# Varying an antibody Fv against an archease domain

The modelled binding surface on the target, an archease domain-containing protein from Acidobacteriota, covered the start of a helix, the loop leading into it, neighbouring strands and a second loop near the C-terminus. All structures and binding outcomes described here were computed, and none was measured in an experiment.

Target sequence: MDFEEIEHTADWAFRVRGRSLAKLLENAAHAMAALDGLGSAGKSSVMRETEVEGVDRETLLVNWLNEILYLEQTHREVYDRFHILEVSDTHLRAQFYGCTSGDRVTHIKAATFHNLQIEQTPEGFEATVVLDV

Starting antibody Fv: VH: QVQLVQSGAEVKKPGASVKVSCKASGYTFTTYAINWMRQAPGQGLEWMGWIDPLNGTTKYADKFQGRVTFTLDTSISTAYMELSRLRSDDTAVYYCAREEDGDPGFLYWGQGTLVTVSS VL: DVVMTQSPLSLPVTLGQPASISCRSSQSLLYLGVDNLLHWYLQKPGQSPQLLIYKASNRLSGVPDRFSGSGSGTDFTLKISRVEAEDVGVYYCMQDLQLPDTFGQGTKLEIK

Structure prediction before any mutation:
């Protein structure tokens, strides 16, 4: 499924799929990184591990994406590889990889709950995420 | 280290069923889907479907719908593929595989299980 | 289904010479306008397939740098700059953008 951009707002949106919840979460993080355009040169110099909680799948997804954004800003890093080590509907543990951001700055302020629903389709999990930029 | 170890070769008669096991180690079994492929002698690879160990959700390729069943035993980190009403053209090496952590593509493959269906 | 077409199906090569394998998909494999969900595998005789290149051009760690992938959309190429004896086997392209996952027919690389 293709990326859809809403041109007359300050916000971006993307549609993501995965055949497992872990892949949905990884693909969402990758989609956010791709939209931000900060991509890495391939070889990572930074690895981080984090745990994220949420009261449901939708909250978990939003908290996951916002944790990535928070860590990127806090450490001046950009991440583009994401590994879910453990996941449930309300918890994840992940490792992710990237490099220092240098002078590059993200335009994304936050992932939002706007109309967010994680659905199960014939192709697995699916969600549309709206980013505040 | 991630490993997928499959059960041994099997010889079956037409009309029988076969059940192939795939034991995973080196990661949390419920995190990633297990995919199944097969390869007939001298032929290419064919995707059969996947099972999500977190919730037991399955997807079967249309060609195998109604004949294949994927199951799990999470207590021993093992996935199973059962193929019923076997025909001679089901003779193949059957593989389980897992997607790469974070990146697309099947990085981790079992060693393969030869299933021979002979009359 | 997305049809993956490889050429050539048989590729005899002299040791030390370059090799090139083409893969064409029946529809674009470009995901989110950025990533081509096209992967290359090598199956050496008697072994399981092994991943070489993911997302068209990303070489997996440990794969020799004589292997490279390129292309976008529907047309993709795997190149081996200097073929070595260990490169013998069948090469497959595979897409996982749309279910079912589909493989090319395979290209059998042999040393002349």
């Amino acid at each position: 499924m293709d990326f859809e951009e809403i041109e007359h707002t300050a916000d971006w949106a993307f549609r993501v799929r995965g055949r497992s919840l872990a892949k949905l979460l990884e693909n969402a993080a990758h989609a956010m990184a791709a939209l931000d355009g900060l991509g890495s040169a391939g070889k990572s110099s930074v690895m981080r591990e984090t745990e994220v909680e949420g009261v449901d799948r939708e909250t978990l997804l939003v908290n996951w994406l916002n944790e990535i954004l928070y860590l990127e800003q806090t450490h001046r890093e950009v991440y583009d590889r994401f590994h879910i080590l453990e996941v449930s509907d309300t918890h994840l543990r992940a490792q992710f990889y990237g490099c220092t951001s240098g002078d590059r700055v993200t335009h994304i302020k936050a992932a939002t709950f706007h109309n967010l629903q994680i659905e199960q389709t014939p192709e697995g999990f699916e969600a549309t995420v709206v980013l505040d930029v | 280290q991630v490993q997928l170890v499959q059960s041994g070769a099997e010889v079956k008669k037409p009309g029988a069923s076969v059940k192939v096991s795939c034991k995973a180690s080196g990661y949390t079994f419920t995190t990633y889907a297990i995919n199944w492929m097969r390869q007939a002698p001298g032929q290419g690879l064919e995707w059969m479907g996947w099972i999500d160990p977190l919730n037991g959700t399955t997807k079967y390729a249309d060609k195998f719908q109604g004949r294949v069943t994927f199951t799990l035993d999470t207590s021993i980190s093992t996935a199973y593929m059962e193929l019923s009403r076997l025909r001679s053209d089901d003779t193949a090496v059957y593989y389980c595989a897992r997607e790469e952590d974070g990146d697309p593509g099947f990085l981790y493959w079992g060693q393969g299980t030869l299933v021979t269906v002979s009359s | 289904d997305v049809v993956m077409t490889q050429s050539p199906l048989s590729l005899p090569v002299t040791l030390g010479q370059p090799a090139s394998i083409s893969c064409r998909s029946s529809q674009s494999l470009l995901y989110l306008g950025v990533d081509n969900l096209l992967h290359w595998y090598l199956q050496k005789p008697g072994q399981s397939p092994q991943l070489l290149i993911y997302k068209a051009s990303n070489r997996l760690s440990g794969v020799p740098d004589r292997f490279s992938g390129s292309g976008s959309g529907t047309d993709f190429t795997l190149k081996i700059s200097r073929v070595e004896a260990e490169d013998v086997g069948v090469y497959y392209c595979m897409q996982d953008l749309q279910l079912p996952d589909t493989f090319g027919q395979g290209t059998k690389l042999e040393i002349k």

Residues are numbered sequentially along each chain, not by an antibody numbering scheme. Each design was made from the best one so far, called the baseline, and compared with it.

## The target helix and the loop before it

With heavy-chain Y32K applied, predicted binding was greatly reduced. In the starting design, this CDR-H1 tyrosine lay against A22, K23 and E26 of the target helix and hydrogen-bonded to target E26 and the backbone of target I84. The lysine variant could not be placed reliably on the target. Losing the ring and bringing a positive charge near target K23 may both have hurt, and the tyrosine stayed.

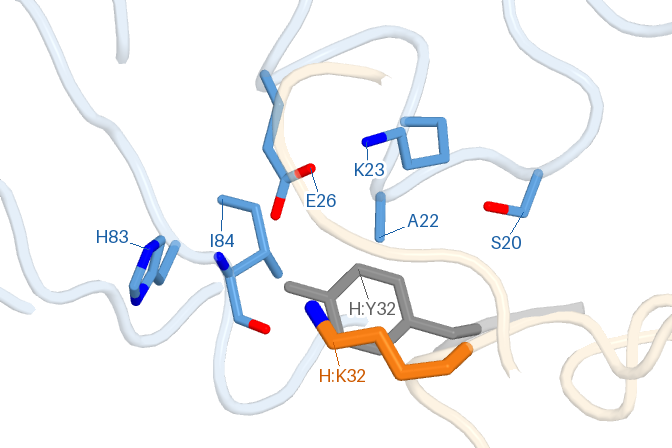
Heavy-chain Y32K is laid onto the baseline pose near target A22, K23, E26 and I84, with the old side chain gray, the new one orange and target residues blue. The close-ups each come from a single predicted structure, whose polar contacts are dashed; the discussion ignores those that don't recur across predictions.

Once light-chain L99E was present, the antibody's modelled hold tightened. The CDR-L3 leucine had rested against target E123, whereas the glutamate formed a salt bridge with target R19. That attraction apparently outweighed the cost of sitting near the negative charge of E123. This design became the baseline.

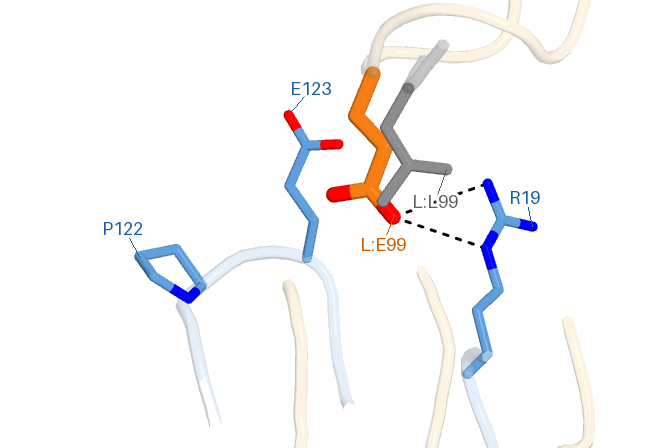
Light-chain L99E is shown with target R19, P122 and E123.

With heavy-chain L54T introduced, predicted affinity fell sharply. The CDR-H2 leucine had made a hydrophobic contact with L21 of the target helix, and the threonine variant had no trustworthy binding arrangement. A shorter, more polar side chain probably covered that patch poorly, so leucine was retained.

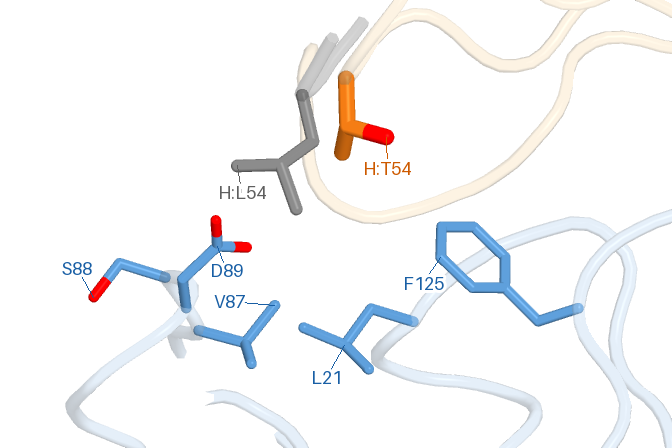
Heavy-chain L54T is shown with target L21, V87 and F125.

Computed binding after light-chain E99M was far worse than that of the baseline. Methionine lay against target E123, much as leucine had, and the salt bridge to target R19 was gone. Relieving the repulsion between two glutamates did not seem to repay the loss of that charge pair. The glutamate was kept.

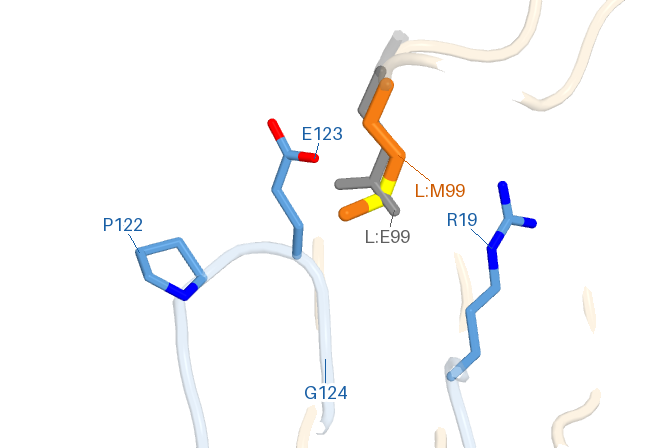
Light-chain E99M appears beside target R19 and E123.

## The two target loops facing CDR-H2 and CDR-L3

With heavy-chain T57Q, the predicted hold on the target tightened. Threonine had hydrogen-bonded to target Q120, while glutamine bonded to the backbone of target T121. Its greater length plausibly let the amide reach the main chain of this loop. The mutation joined light-chain L99E in the baseline.

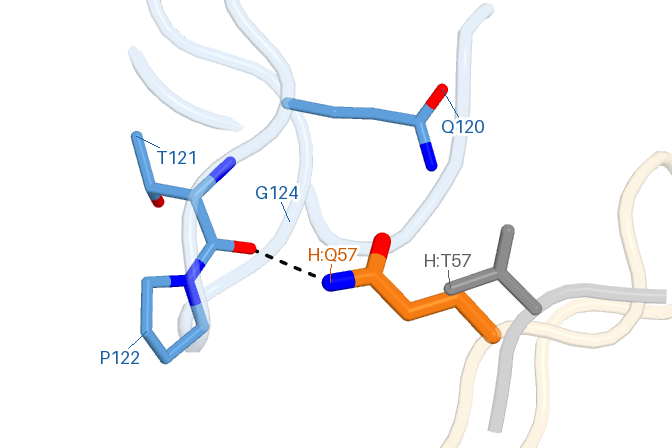
Heavy-chain T57Q is shown with target Q120, T121 and P122.

With heavy-chain D52L applied, binding was predicted to be much weaker. The aspartate had fitted against target S20, just before the helix, and the leucine variant gave no dependable model of the complex. A bulkier, nonpolar side chain may have been ill suited to the space beside this small polar residue. The baseline stood.

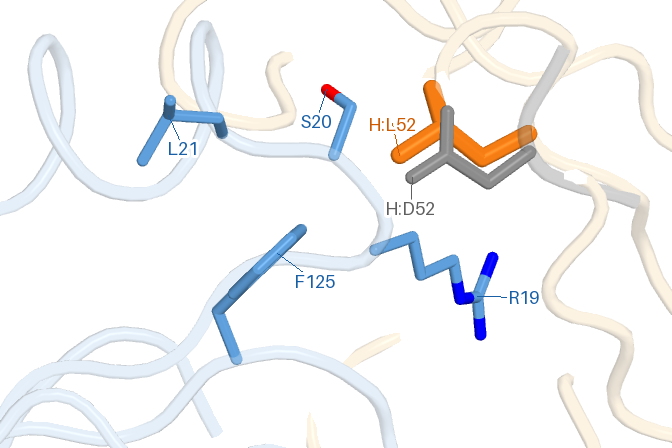
Heavy-chain D52L is laid onto the baseline pose near target R19, S20 and L21.

When light-chain E99F was present, the modelled grip loosened greatly. Phenylalanine touched target E123 but made neither the packing contact nor the salt bridge with target R19, and heavy-chain framework residue W47 also lost contact with that arginine. As with methionine, hydrophobic bulk appeared to be no substitute for charge, and the mutation was dropped.

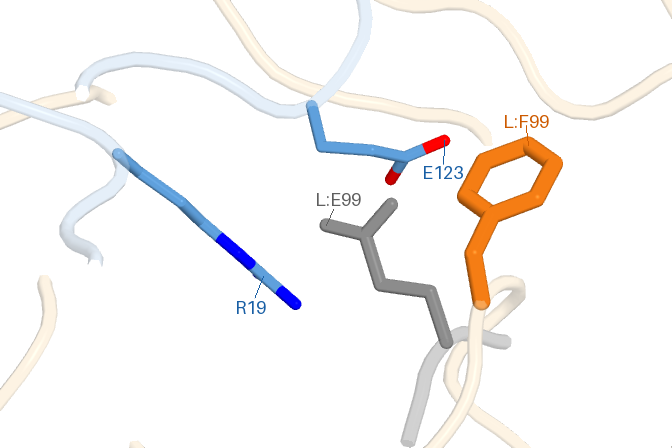
Light-chain E99F is drawn with target R19 and E123.

## CDR-H3 and the strand beside the helix

With heavy-chain T28Y/D101Y introduced, predicted affinity held about steady. Threonine had only grazed target L85 and E86, and its replacement settled against E86. The other tyrosine lay against target H83, as the aspartate had.

Nearby, heavy-chain D103 traded a backbone hydrogen bond to target K23 for a salt bridge with it. Heavy-chain G102 lost its backbone bond to target E26, and heavy-chain W47 lost contact with target R19. Gains and losses may have cancelled, although the effects of the two mutations could not be separated. Neither was carried forward.

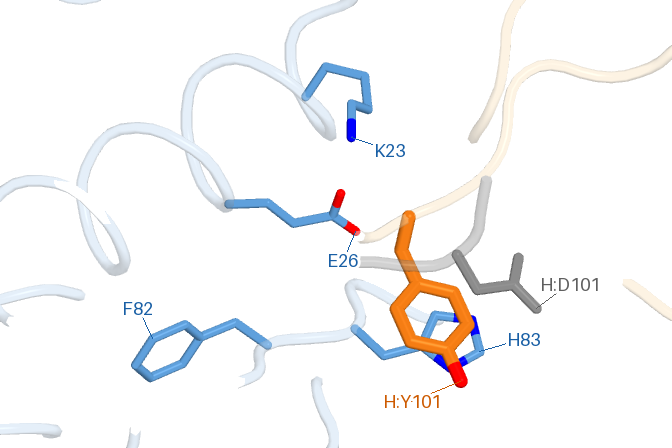
Heavy-chain D101Y is shown with target K23, E26 and H83.

Computed binding after heavy-chain E100R was better than that of the baseline. Both residues hydrogen-bonded to target K23 through their own backbone, so the direct contact did not explain the gain. Replacing an acid in the strongly acidic CDR-H3 may have eased repulsion within the loop. Elsewhere, the backbone of light-chain L97 gained a hydrogen bond to target R17. The arginine entered the baseline.

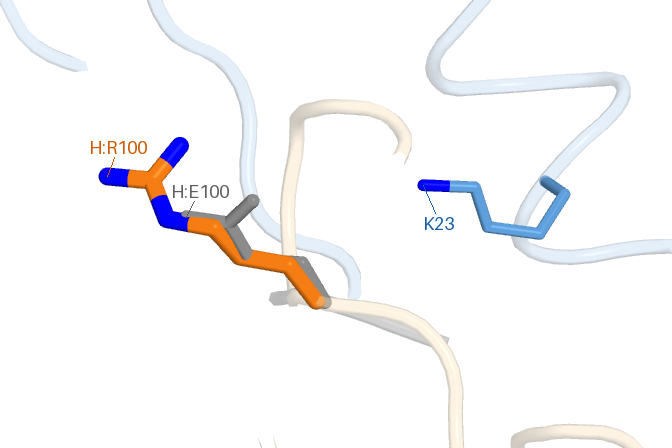
Heavy-chain E100R appears with target K23.

## Around target R19, S20 and L21

With heavy-chain D52A, the predicted hold loosened. Alanine gave up the contact with target S20 and only brushed target R19. The bond from light-chain L97 to target R17 disappeared, and heavy-chain D101 switched from packing against target H83 to hydrogen bonding with it. Since both alanine and leucine fared worse, the site probably suited aspartate's combination of size and polarity. The aspartate remained.

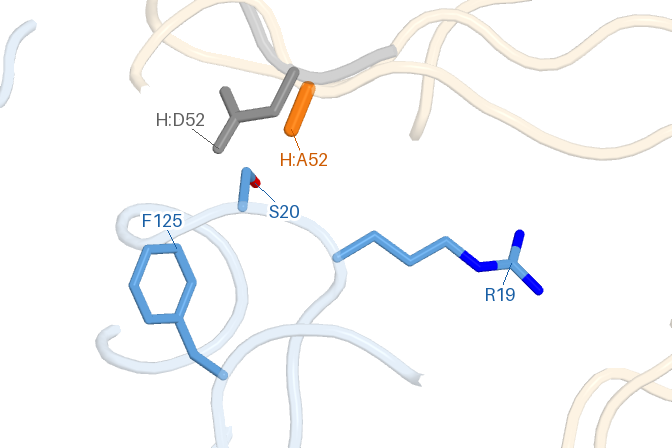
Heavy-chain D52A is shown with target R19, S20 and F125.

With light-chain E99N/D101Q applied, expected binding was greatly reduced. Both acids had formed salt bridges with target R19. The asparagine instead hydrogen-bonded to the side chain and backbone of target E123, and the glutamine offered R19 a neutral hydrogen bond. Heavy-chain N35 and W47 lost their contacts with that arginine, although heavy-chain E99 gained one.

The new hydrogen bonds seemingly could not replace the charge pairing around the arginine. This design alone could not divide the loss between its mutations, and both were discarded.

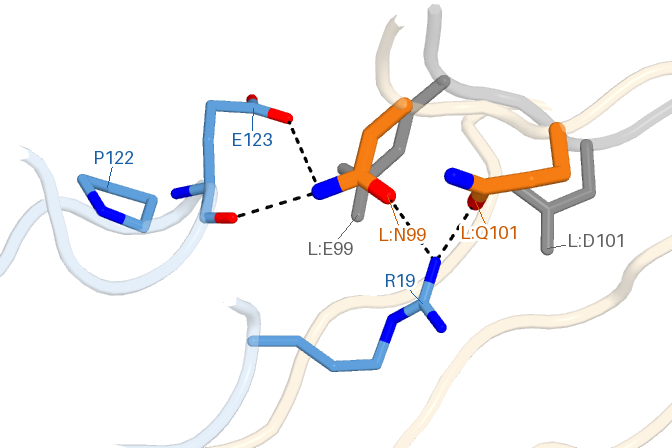
Light-chain E99N/D101Q is drawn with target R19, P122 and E123.

With light-chain D101S in place, the modelled grip weakened. Serine still hydrogen-bonded to target R19, but the aspartate's salt bridge was lost, as was the bond from light-chain L97 to target R17. This single mutation suggested that the charge here mattered even with light-chain E99 intact. The baseline was unchanged.

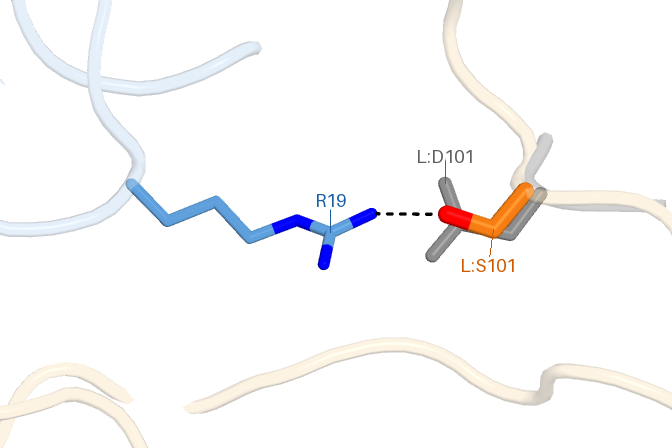
Light-chain D101S appears beside target R19.

With heavy-chain L54I introduced, predicted affinity fell. Isoleucine lost leucine's contact with target L21 and made only a glancing one with target V87. The bond from light-chain L97 to target R17 again disappeared. Isoleucine matches leucine in size but, like threonine, branches next to the backbone, so shape probably mattered as well as hydrophobicity. Leucine was kept.

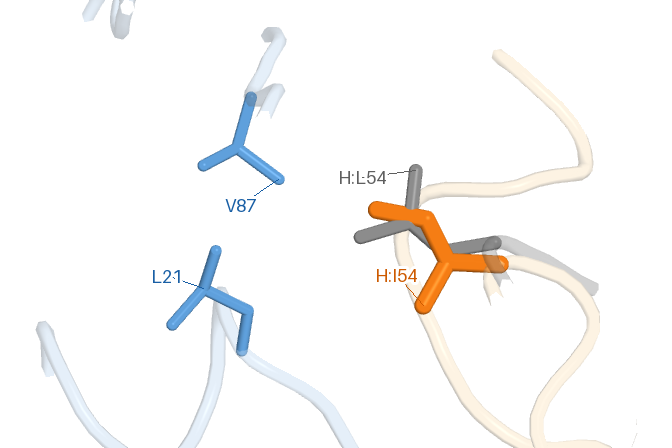
Heavy-chain L54I is shown with target L21 and V87.

## CDR-H1, CDR-L1 and the end of CDR-H3

Computed binding after heavy-chain Y32T/light-chain Y31F was far worse than that of the baseline. The heavy-chain tyrosine had linked the target helix to the strand at target I84, while the light-chain tyrosine had hydrogen-bonded to the backbone of target R15. The variant's position was too uncertain for new contacts to be read. The result echoed heavy-chain Y32K, but removal of the light-chain hydroxyl could also have contributed. Both tyrosines stayed.

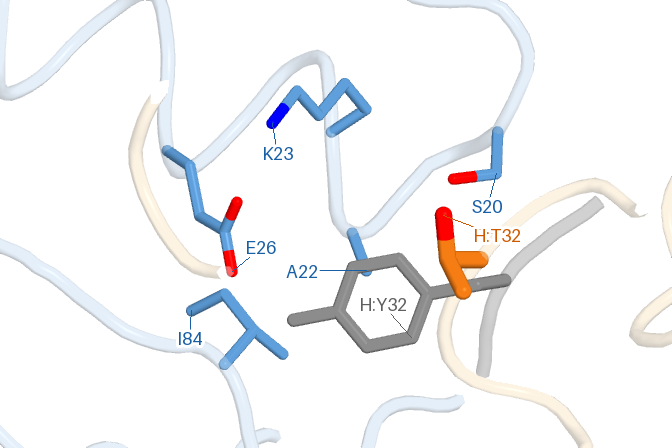
Heavy-chain Y32T is drawn with target A22, K23, E26 and I84.

With heavy-chain P104N/light-chain L32T, the predicted hold tightened. The proline had scarcely reached target K23, and the leucine had rested on target A31. Neither replacement kept a consistent target contact, so the benefit may have been indirect. Heavy-chain E99 gained a hydrogen bond to target S20, and heavy-chain D101 exchanged packing for a hydrogen bond with target H83, a switch also seen in poorer designs. Neither mutation could be credited alone, and both were carried forward.

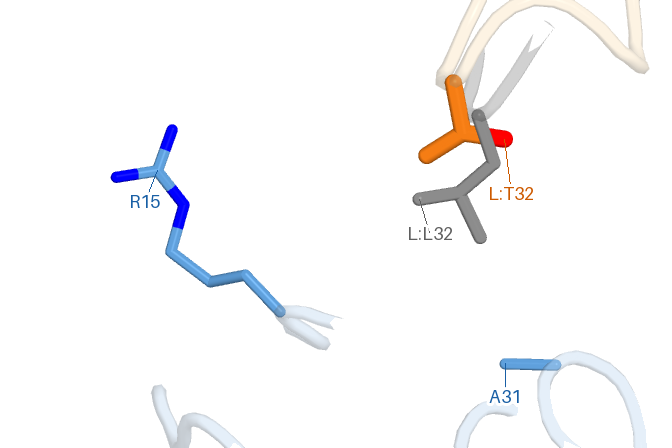
Light-chain L32T is shown with target R15 and A31.

## The whole interface

The best design overall combined heavy-chain T57Q/E100R/P104N with light-chain L32T/L99E. It was predicted to bind far better than the starting antibody, and its interface was modelled with confidence.

Final sequence: VH: QVQLVQSGAEVKKPGASVKVSCKASGYTFTTYAINWMRQAPGQGLEWMGWIDPLNGQTKYADKFQGRVTFTLDTSISTAYMELSRLRSDDTAVYYCARERDGDNGFLYWGQGTLVTVSS VL: DVVMTQSPLSLPVTLGQPASISCRSSQSLLYTGVDNLLHWYLQKPGQSPQLLIYKASNRLSGVPDRFSGSGSGTDFTLKISRVEAEDVGVYYCMQDLQEPDTFGQGTKLEIK

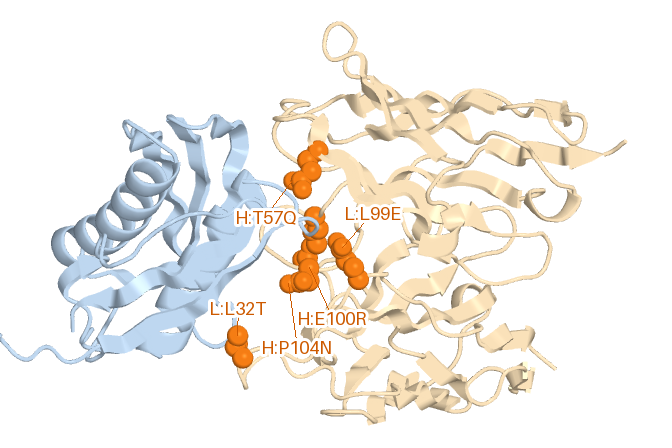
The final complex is shown with the target pale blue, the antibody pale orange and the side chains that differ from the start as orange spheres.

The predictions favored negative charge around target R19, supplied by light-chain E99 and D101 and accompanied by contacts from heavy-chain N35, W47 and W50. At the helix and just before it, they favored a tyrosine able to pack and hydrogen-bond at heavy-chain 32, leucine at heavy-chain 54 against target L21, and a compact, polar aspartate at heavy-chain 52 beside target S20. At heavy-chain 57, they preferred a glutamine long enough to reach the backbone of target T121. Heavy-chain R100 and the pair of heavy-chain N104 and light-chain T32 were also favored, for less clear reasons.

Adding tyrosines at heavy-chain 28 and 101 together brought no predicted gain. The changes to avoid, according to the predictions, were neutralizing either light-chain acid at target R19, replacing heavy-chain Y32, putting a nonpolar residue at heavy-chain 52, and using a side chain that branches next to the backbone at heavy-chain 54.